The site on this target, a DUF3870 domain-containing protein from Bacillota, mixes aromatic and aliphatic side chains with acids, bases and exposed loop backbone. A binder has to cover the nonpolar surface without depriving the neighbouring polar groups of water or a partner. The binder here is a 116-residue nanobody. All structures are computed, and every outcome reflects a prediction about the interface, not a measurement of affinity.

Target sequence: MNTVFIAGHAKLPSGMAAKSIYETLTITAEIDKKYGVIVTAGCTLATDHGKQFVQTILKGHSLQDGIQFPLDHIKRHYLGKAGNALASALMDLFKQYEQYQKSAYVQEECGVISAPSSRMNR

Starting nanobody sequence: QLQLVESGGGLVQAGGSMRLSCAASGSYDDYRSGWHRQAPGKQRELVAAIYEGVASYDDSVKGRFTISRDNTKNTVYLQMNSLKVEDTAVYYCARLVLGDEVEKYWGQGTQVTVSS

In silico complex, binder last:
């Protein structure tokens, strides 16, 4: 297969008036192995509009370029606690992608499987 | 095989404007375009990208640079206004074509030099 599935997770405050309650917000992505391009993305937001927003900002983005651009889109266009949770889930997804890249590189040194170099934004 | 050809670079005075062009030798419906730059001794960095009408910019150029796409000319532009000396770099266009397999294409690069 030319793609991998990677997920990122974050806590989403549920907004209960009397208490803070958290649910898990998950972003999932199918990622091209060669260039780190998100070919599809999904999330556990309840609305179709929220799911479509995630797909619109992530599809076509290369994780080899870091995640600052999609993070900026979330900040501008999805305000509030859900937007913060989306940003955190995307950062977690990127961390998992970097770990995947590191494991794939080690496998190539031992077993002839090539992986592209990754680049971190700080 | 897609070929990307950049043009429009050169020397410009600080505060000036310049437009870069990236023409492609093929037509694809599902692709992301980007402009990267590399200053001497620094890593190449993504400056602007556009996919399906959604444009994104690095904070250092936000409000000054505009990426746009003309599908009839198969060309992507980077309009650069209020140029600063720190914008001096080689600018590369790139295209990620989303087909059965993702393919990445790079232009040759065009030098932009901003004098103070």
């Amino acid at each position: 297969m030319n793609t991998v599935f990677i997920a990122g997770h974050a806590k989403l405050p549920s907004g209960m008036a009397a208490k803070s309650i958290y649910e898990t917000l998950t972003i999932t992505a199918e990622i091209d192995k060669k260039y780190g391009v998100i070919v599809t993305a999904g999330c556990t937001l309840a609305t179709d509009h929220g799911k479509q927003f995630v797909q619109t900002i992530l599809k076509g983005h290369s994780l080899q370029d870091g995640i600052q651009f999609p993070l900026d889109h979330i900040k501008r266009h999805y305000l509030g606690k859900a937007g913060n949770a989306l940003a955190s889930a995307l950062m977690d997804l990127f961390k998992q992608y970097e770990q995947y890249q590191k494991s794939a590189y080690v496998q190539e040194e031992c077993g002839v499987i090539s992986a592209p170099s990754s680049r971190m934004n700080r | 095989q897609l070929q990307l050809v950049e043009s429009g670079g050169g020397l410009v005075q600080a505060g000036g404007s310049m437009r870069l062009s990236c023409a492609a030798s093929g037509s694809y419906d599902d692709y992301r375009s980007g402009w990267h730059r590399q200053a001497p001794g620094k890593q190449r960095e993504l400056v602007a990208a556009i996919y399906e009408g959604v444009a994104s910019y690095d904070d250092s150029v936000k409000g000054r640079f505009t990426i746009s796409r003309d599908n009839t000319k198969n060309t992507v532009y980077l309009q650069m206004n209020s140029l600063k000396v720190e914008d001096t770099a080689v600018y590369y266009c790139a295209r990620l074509v989303l087909g059965d397999e993702v393919e990445k294409y790079w232009g040759q690069g065009t030098q932009v030099t901003v004098s103070s």

Numbering runs sequentially along each chain and follows no antibody scheme. At the start, the binder's CDR2 and nearby framework meet the helical target residues F69 and H73. CDR1 reaches the target loop from K59 to H61, and CDR3 lies across target D32, Y35 and V37. Each mutant is compared with the parent sequence, meaning the best design so far.

Y to W at position 51, in CDR2, is predicted to be damaging. The tyrosine rests against target K59, whereas the tryptophan only grazes K59 and T56. The larger ring system probably cannot settle as closely against this loop, and Y51 stays.

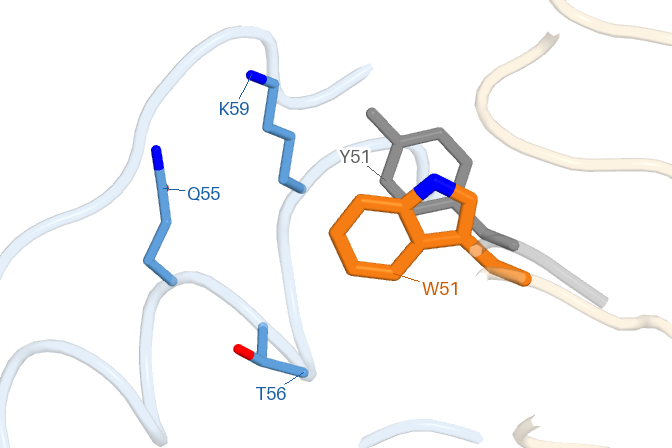
Y to W at position 51 near target Q55, T56 and K59, with the old side chain in gray, the new one in orange and target residues in blue. Here and below, any dashes link polar atoms that lie close in one sampled model; the text follows the consensus of the predictions, so the two can differ.

L to I at position 96, in CDR3, is predicted to be advantageous and enters the parent sequence. Leucine touches target Y35 and V37, while isoleucine keeps only V37. Binder V102 also leaves Y35, and binder R32 gains a hydrogen bond to the backbone of target K59. Branching closer to the main chain may seat CDR3 in a way that suits its neighbours.

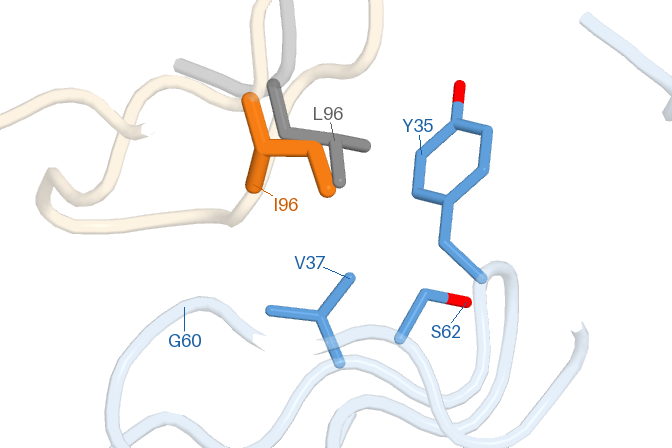
L to I at position 96, with target Y35, V37, G60 and S62.

The prediction for S to Y at position 56, in CDR2, is that it is damaging. Serine lies against target F69 and hydrogen-bonds to H73. Tyrosine touches both and reaches target I57, bonding to its backbone, but the H73 hydrogen bond disappears and binder A49 comes off F69. The ring seems to crowd a patch that serine already fits, and it is not kept.

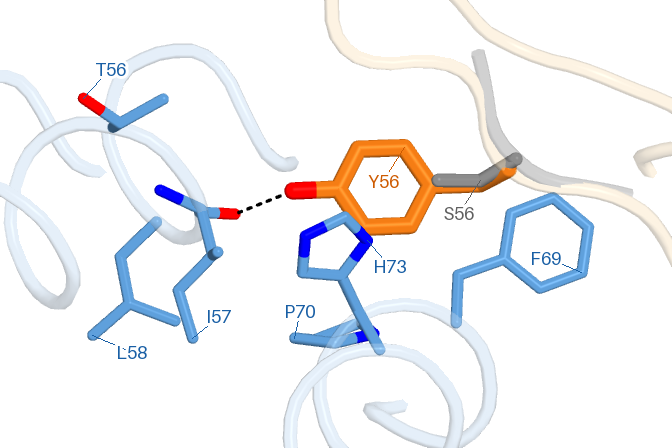
S to Y at position 56, beside target I57, F69 and H73.

V to P at position 102, in CDR3, is predicted to be damaging, so valine remains. Valine spans target D32 and V37, both in strands, but proline reaches only D32. Binder R32 gains a hydrogen bond to the target G60 backbone, while binder D30 loses its salt bridge to target K59. Either the lost nonpolar contact or proline's restricted backbone could be responsible.

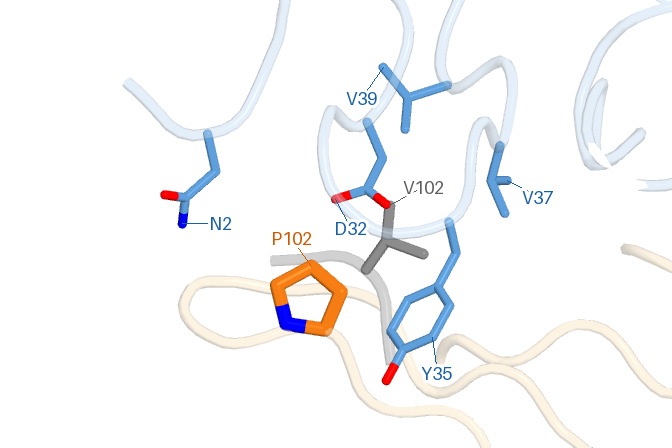
V to P at position 102, with target D32, Y35, V37 and V39.

A mutant combining V to H at position 54, L to S at position 98 and K to L at position 104 is predicted to be severely damaging. In the parent sequence, V54 in CDR2 meets target H73, while in CDR3 L98 covers target K59 and G60 and K104 lies on target Y35. The mutant cannot be placed reliably on the target, so its contacts are unknown and no single substitution can be blamed. None is kept.

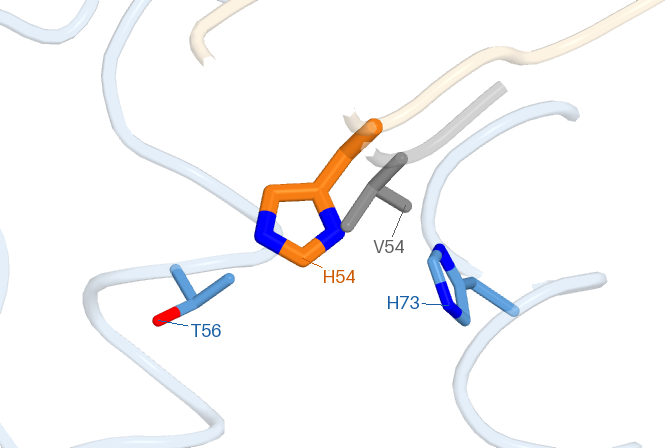
V to H at position 54, near target T56 and H73.

With L to H at position 98, the predicted effect is damaging. Leucine's contact with target K59 and G60 goes, and histidine finds no lasting partner. Binder Y31 takes up those target residues, but the salt bridge from binder D30 to K59 breaks. A polar ring appears to replace the aliphatic cover poorly, and L98 stays.

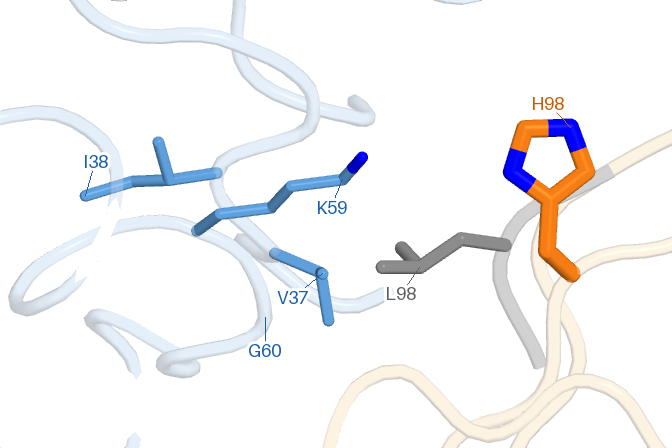
L to H at position 98, with target V37, I38, K59 and G60.

K to M at position 104 is predicted to be tolerated, with no clear gain, so the parent sequence keeps lysine. Both side chains lie against target Y35, and binder V102 regains contact with that ring in the mutant. This suggests that lysine contributes through its hydrocarbon stem more than its charge.

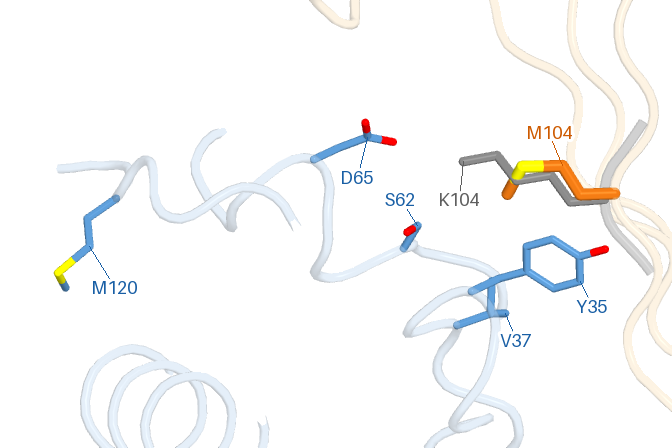
K to M at position 104, beside target Y35, V37, S62 and D65.

Together, A to T at position 55, Y to M at position 57 and D to G at position 100 are predicted to be advantageous, and all three are carried forward. In CDR2, position 55 keeps its backbone hydrogen bond to target H73, and position 57 still only brushes target F69 and D72. Position 100, in CDR3, has no persistent contact before or after. The contacts do not explain the gain, and it cannot be assigned to any one substitution.

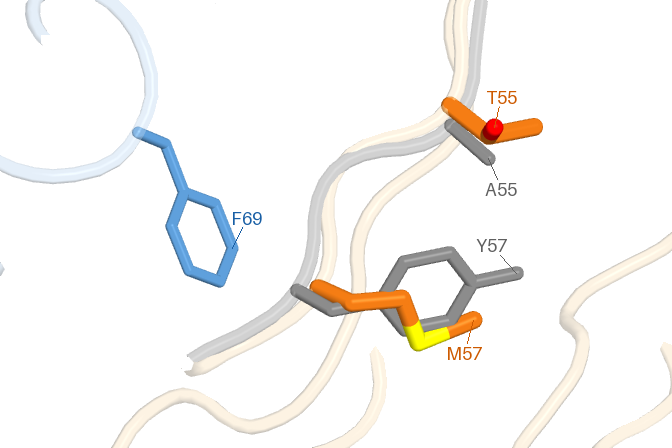
A to T at position 55 and Y to M at position 57, with target F69.

A to S at position 49, in CDR2, is predicted to be tolerated. Serine sits against target F69 as alanine does, and binder V102 again picks up target Y35. There seems to be room for a hydroxyl but no reward for it, so alanine is retained.

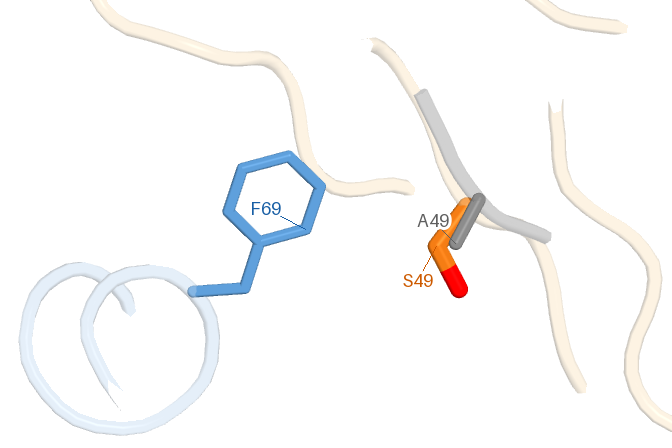
A to S at position 49, next to target F69.

In CDR1, R to S at position 32 is predicted to be advantageous, and this mutant becomes the parent sequence. Arginine lies along target G60 and H61 and hydrogen-bonds to the K59 backbone. Serine instead touches G60 and bonds to its backbone. The gain comes even though binder D30 loses its salt bridge to K59 and binder L98 leaves G60. A short side chain may satisfy the loop backbone at a lower cost in flexibility than a long, charged one.

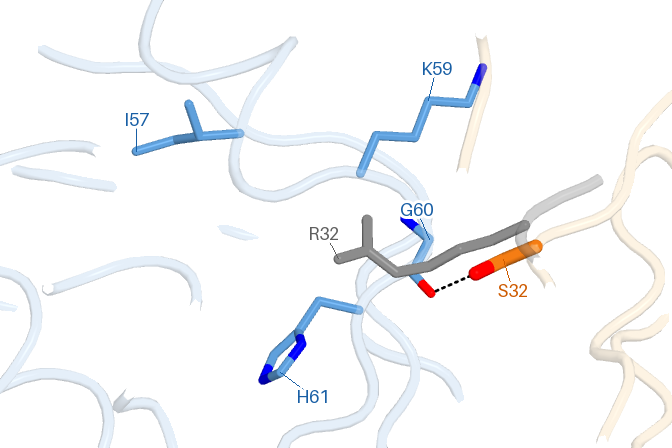
R to S at position 32, with target I57, K59, G60 and H61.

V to N at position 102 is predicted to be severely damaging and is dropped. Asparagine keeps valine's contact with target D32 but loses V37, as proline does. The two side chains are of similar size, so the likely problem is a polar amide where the target offers a nonpolar surface.

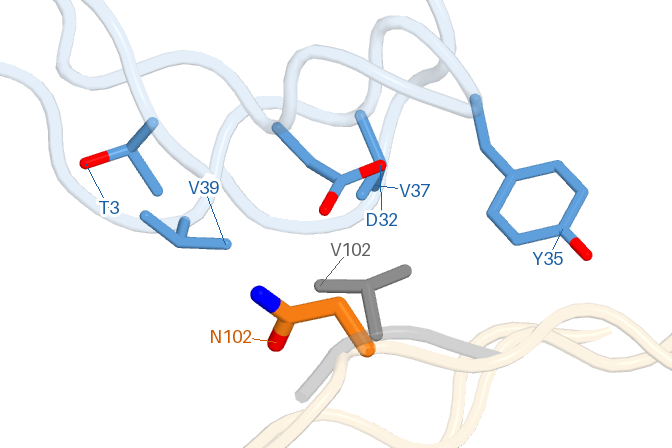
V to N at position 102, near target D32, Y35, V37 and V39.

For V to K at position 102, the predicted effect is also severely damaging. Where the parent sequence holds valine against target D32 and V37, the mutant yields no dependable binding arrangement. Lysine could in principle pair with D32, but the result suggests that a compact nonpolar fit matters more. Valine stays.

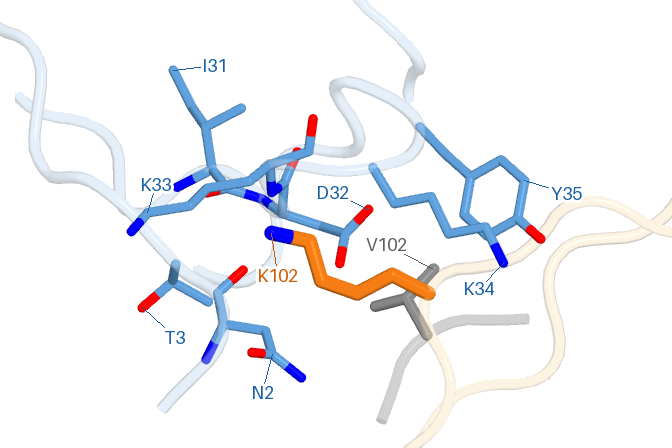
V to K at position 102, with the mutant overlaid on the parent's pose near target N2, D32, K34 and Y35.

The combination of A to V at position 49, Y to F at position 51 and E to Q at position 103 is predicted to be damaging and is not adopted. Valine still meets target F69, phenylalanine keeps target K59 and adds G60, and glutamine in CDR3 skims target Y35 just as glutamate does. These contacts offer no clear explanation, and the effects of the substitutions cannot be separated.

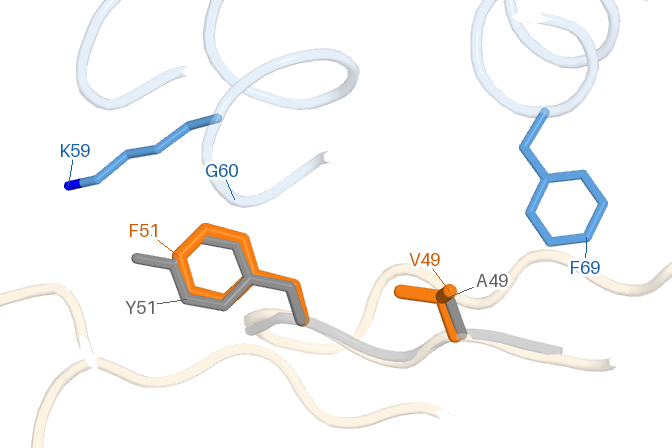
Y to F at position 51 and A to V at position 49, with target K59, G60 and F69.

D to V at position 58, in CDR2, is predicted to be tolerated. Either residue leans on target F69, so this contact apparently neither needs the charge nor profits from a more hydrophobic side chain. The parent sequence keeps D58.

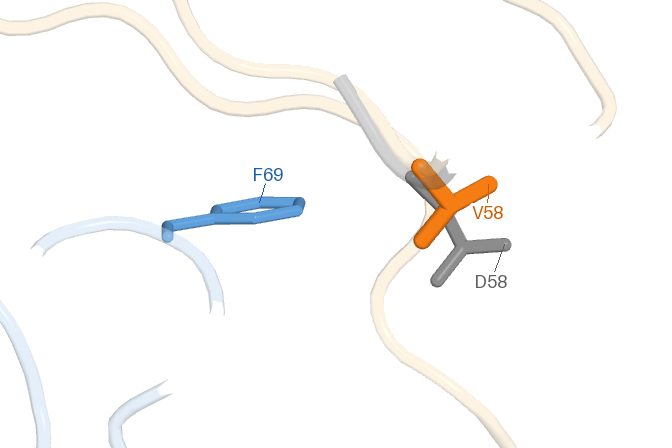
D to V at position 58, beside target F69.

E to D at position 103 is predicted to be tolerated, leaving the parent sequence unchanged. Both acids make only glancing contact with target Y35, which fits the lack of effect from removing a methylene while keeping the charge.

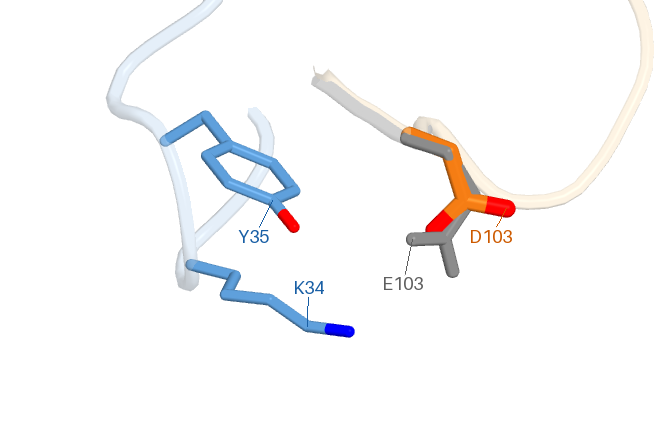
E to D at position 103, with target K34 and Y35.

E to M at position 103 is predicted to be severely damaging, and glutamate remains. Although glutamate hardly reaches target Y35, the methionine mutant has no reliable placement on the target. Direct contacts do not account for this. Given the tolerance for aspartate, an acidic or polar residue may help CDR3 hold its shape.

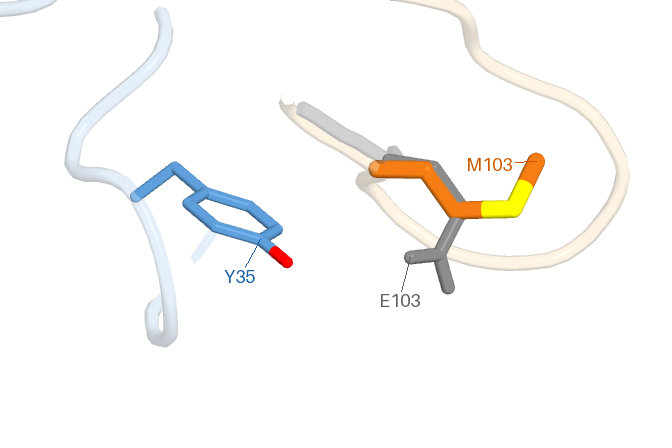
E to M at position 103, with the mutant overlaid on the parent's pose beside target Y35.

Y to L at position 51 is predicted to be tolerated, without enough gain to replace the parent sequence. Leucine exchanges tyrosine's contact with target K59 for contacts with I57 and G60. Set beside the tryptophan result, this suggests that a close fit to the loop matters more than aromatic character.

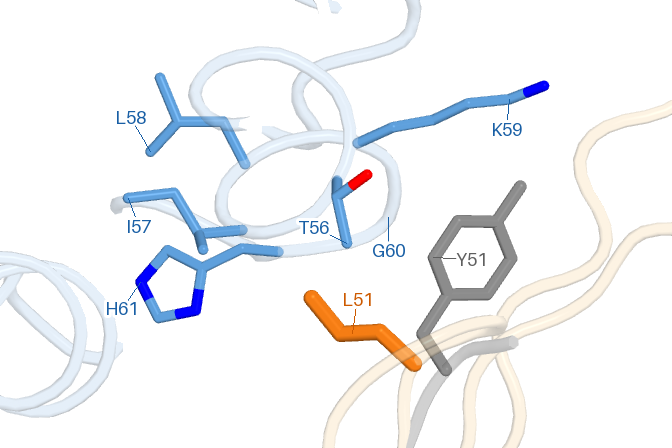
Y to L at position 51, with the parent binder overlaid on the mutant's pose near target I57, K59 and G60.

The best design overall carries R to S at position 32, A to T at position 55, Y to M at position 57, L to I at position 96 and D to G at position 100. It is predicted to be far better than the starting sequence, and its interface is modelled with confidence.

Best sequence: QLQLVESGGGLVQAGGSMRLSCAASGSYDDYSSGWHRQAPGKQRELVAAIYEGVTSMDDSVKGRFTISRDNTKNTVYLQMNSLKVEDTAVYYCARIVLGGEVEKYWGQGTQVTVSS

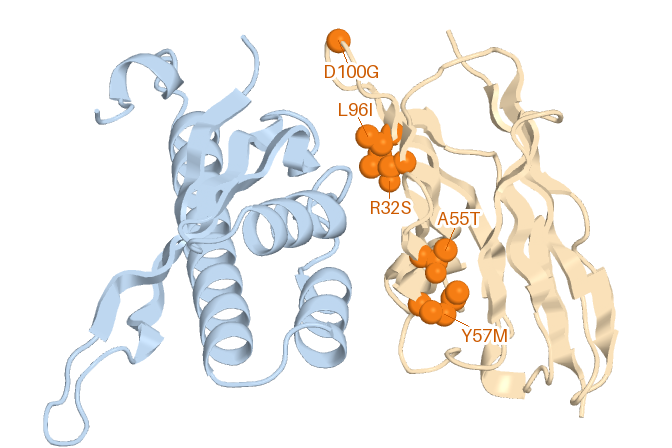
The whole final complex, with the target in pale blue, the binder in pale orange and side chains that differ from the start as orange spheres.

Against this target, the predictions favor compact, branched hydrophobic residues over target V37, supplied by binder I96 and especially V102. Beside them, binder position 104 can cover target Y35 with the long chain of lysine or methionine, and binder E101 hydrogen-bonds to target N2. At the target loop around K59 and G60, they favor a small hydrogen-bonding residue at binder position 32, tyrosine or leucine at 51 and leucine at 98. On the helical patch, binder L46, a small residue at 49 and aspartate or valine at 58 surround target F69, while binder S56 and the backbone of position 55 hydrogen-bond to target H73.

The predictions argue against giving the binder tryptophan at 51, tyrosine at 56, histidine at 98, or proline, asparagine or lysine at 102. They also favor an acid over methionine at 103, despite its marginal contact. Added bulk brings no dependable benefit at this site, where the modelled interface does best with side chains that fit closely and preserve hydrogen bonds to the target's loop backbone and H73.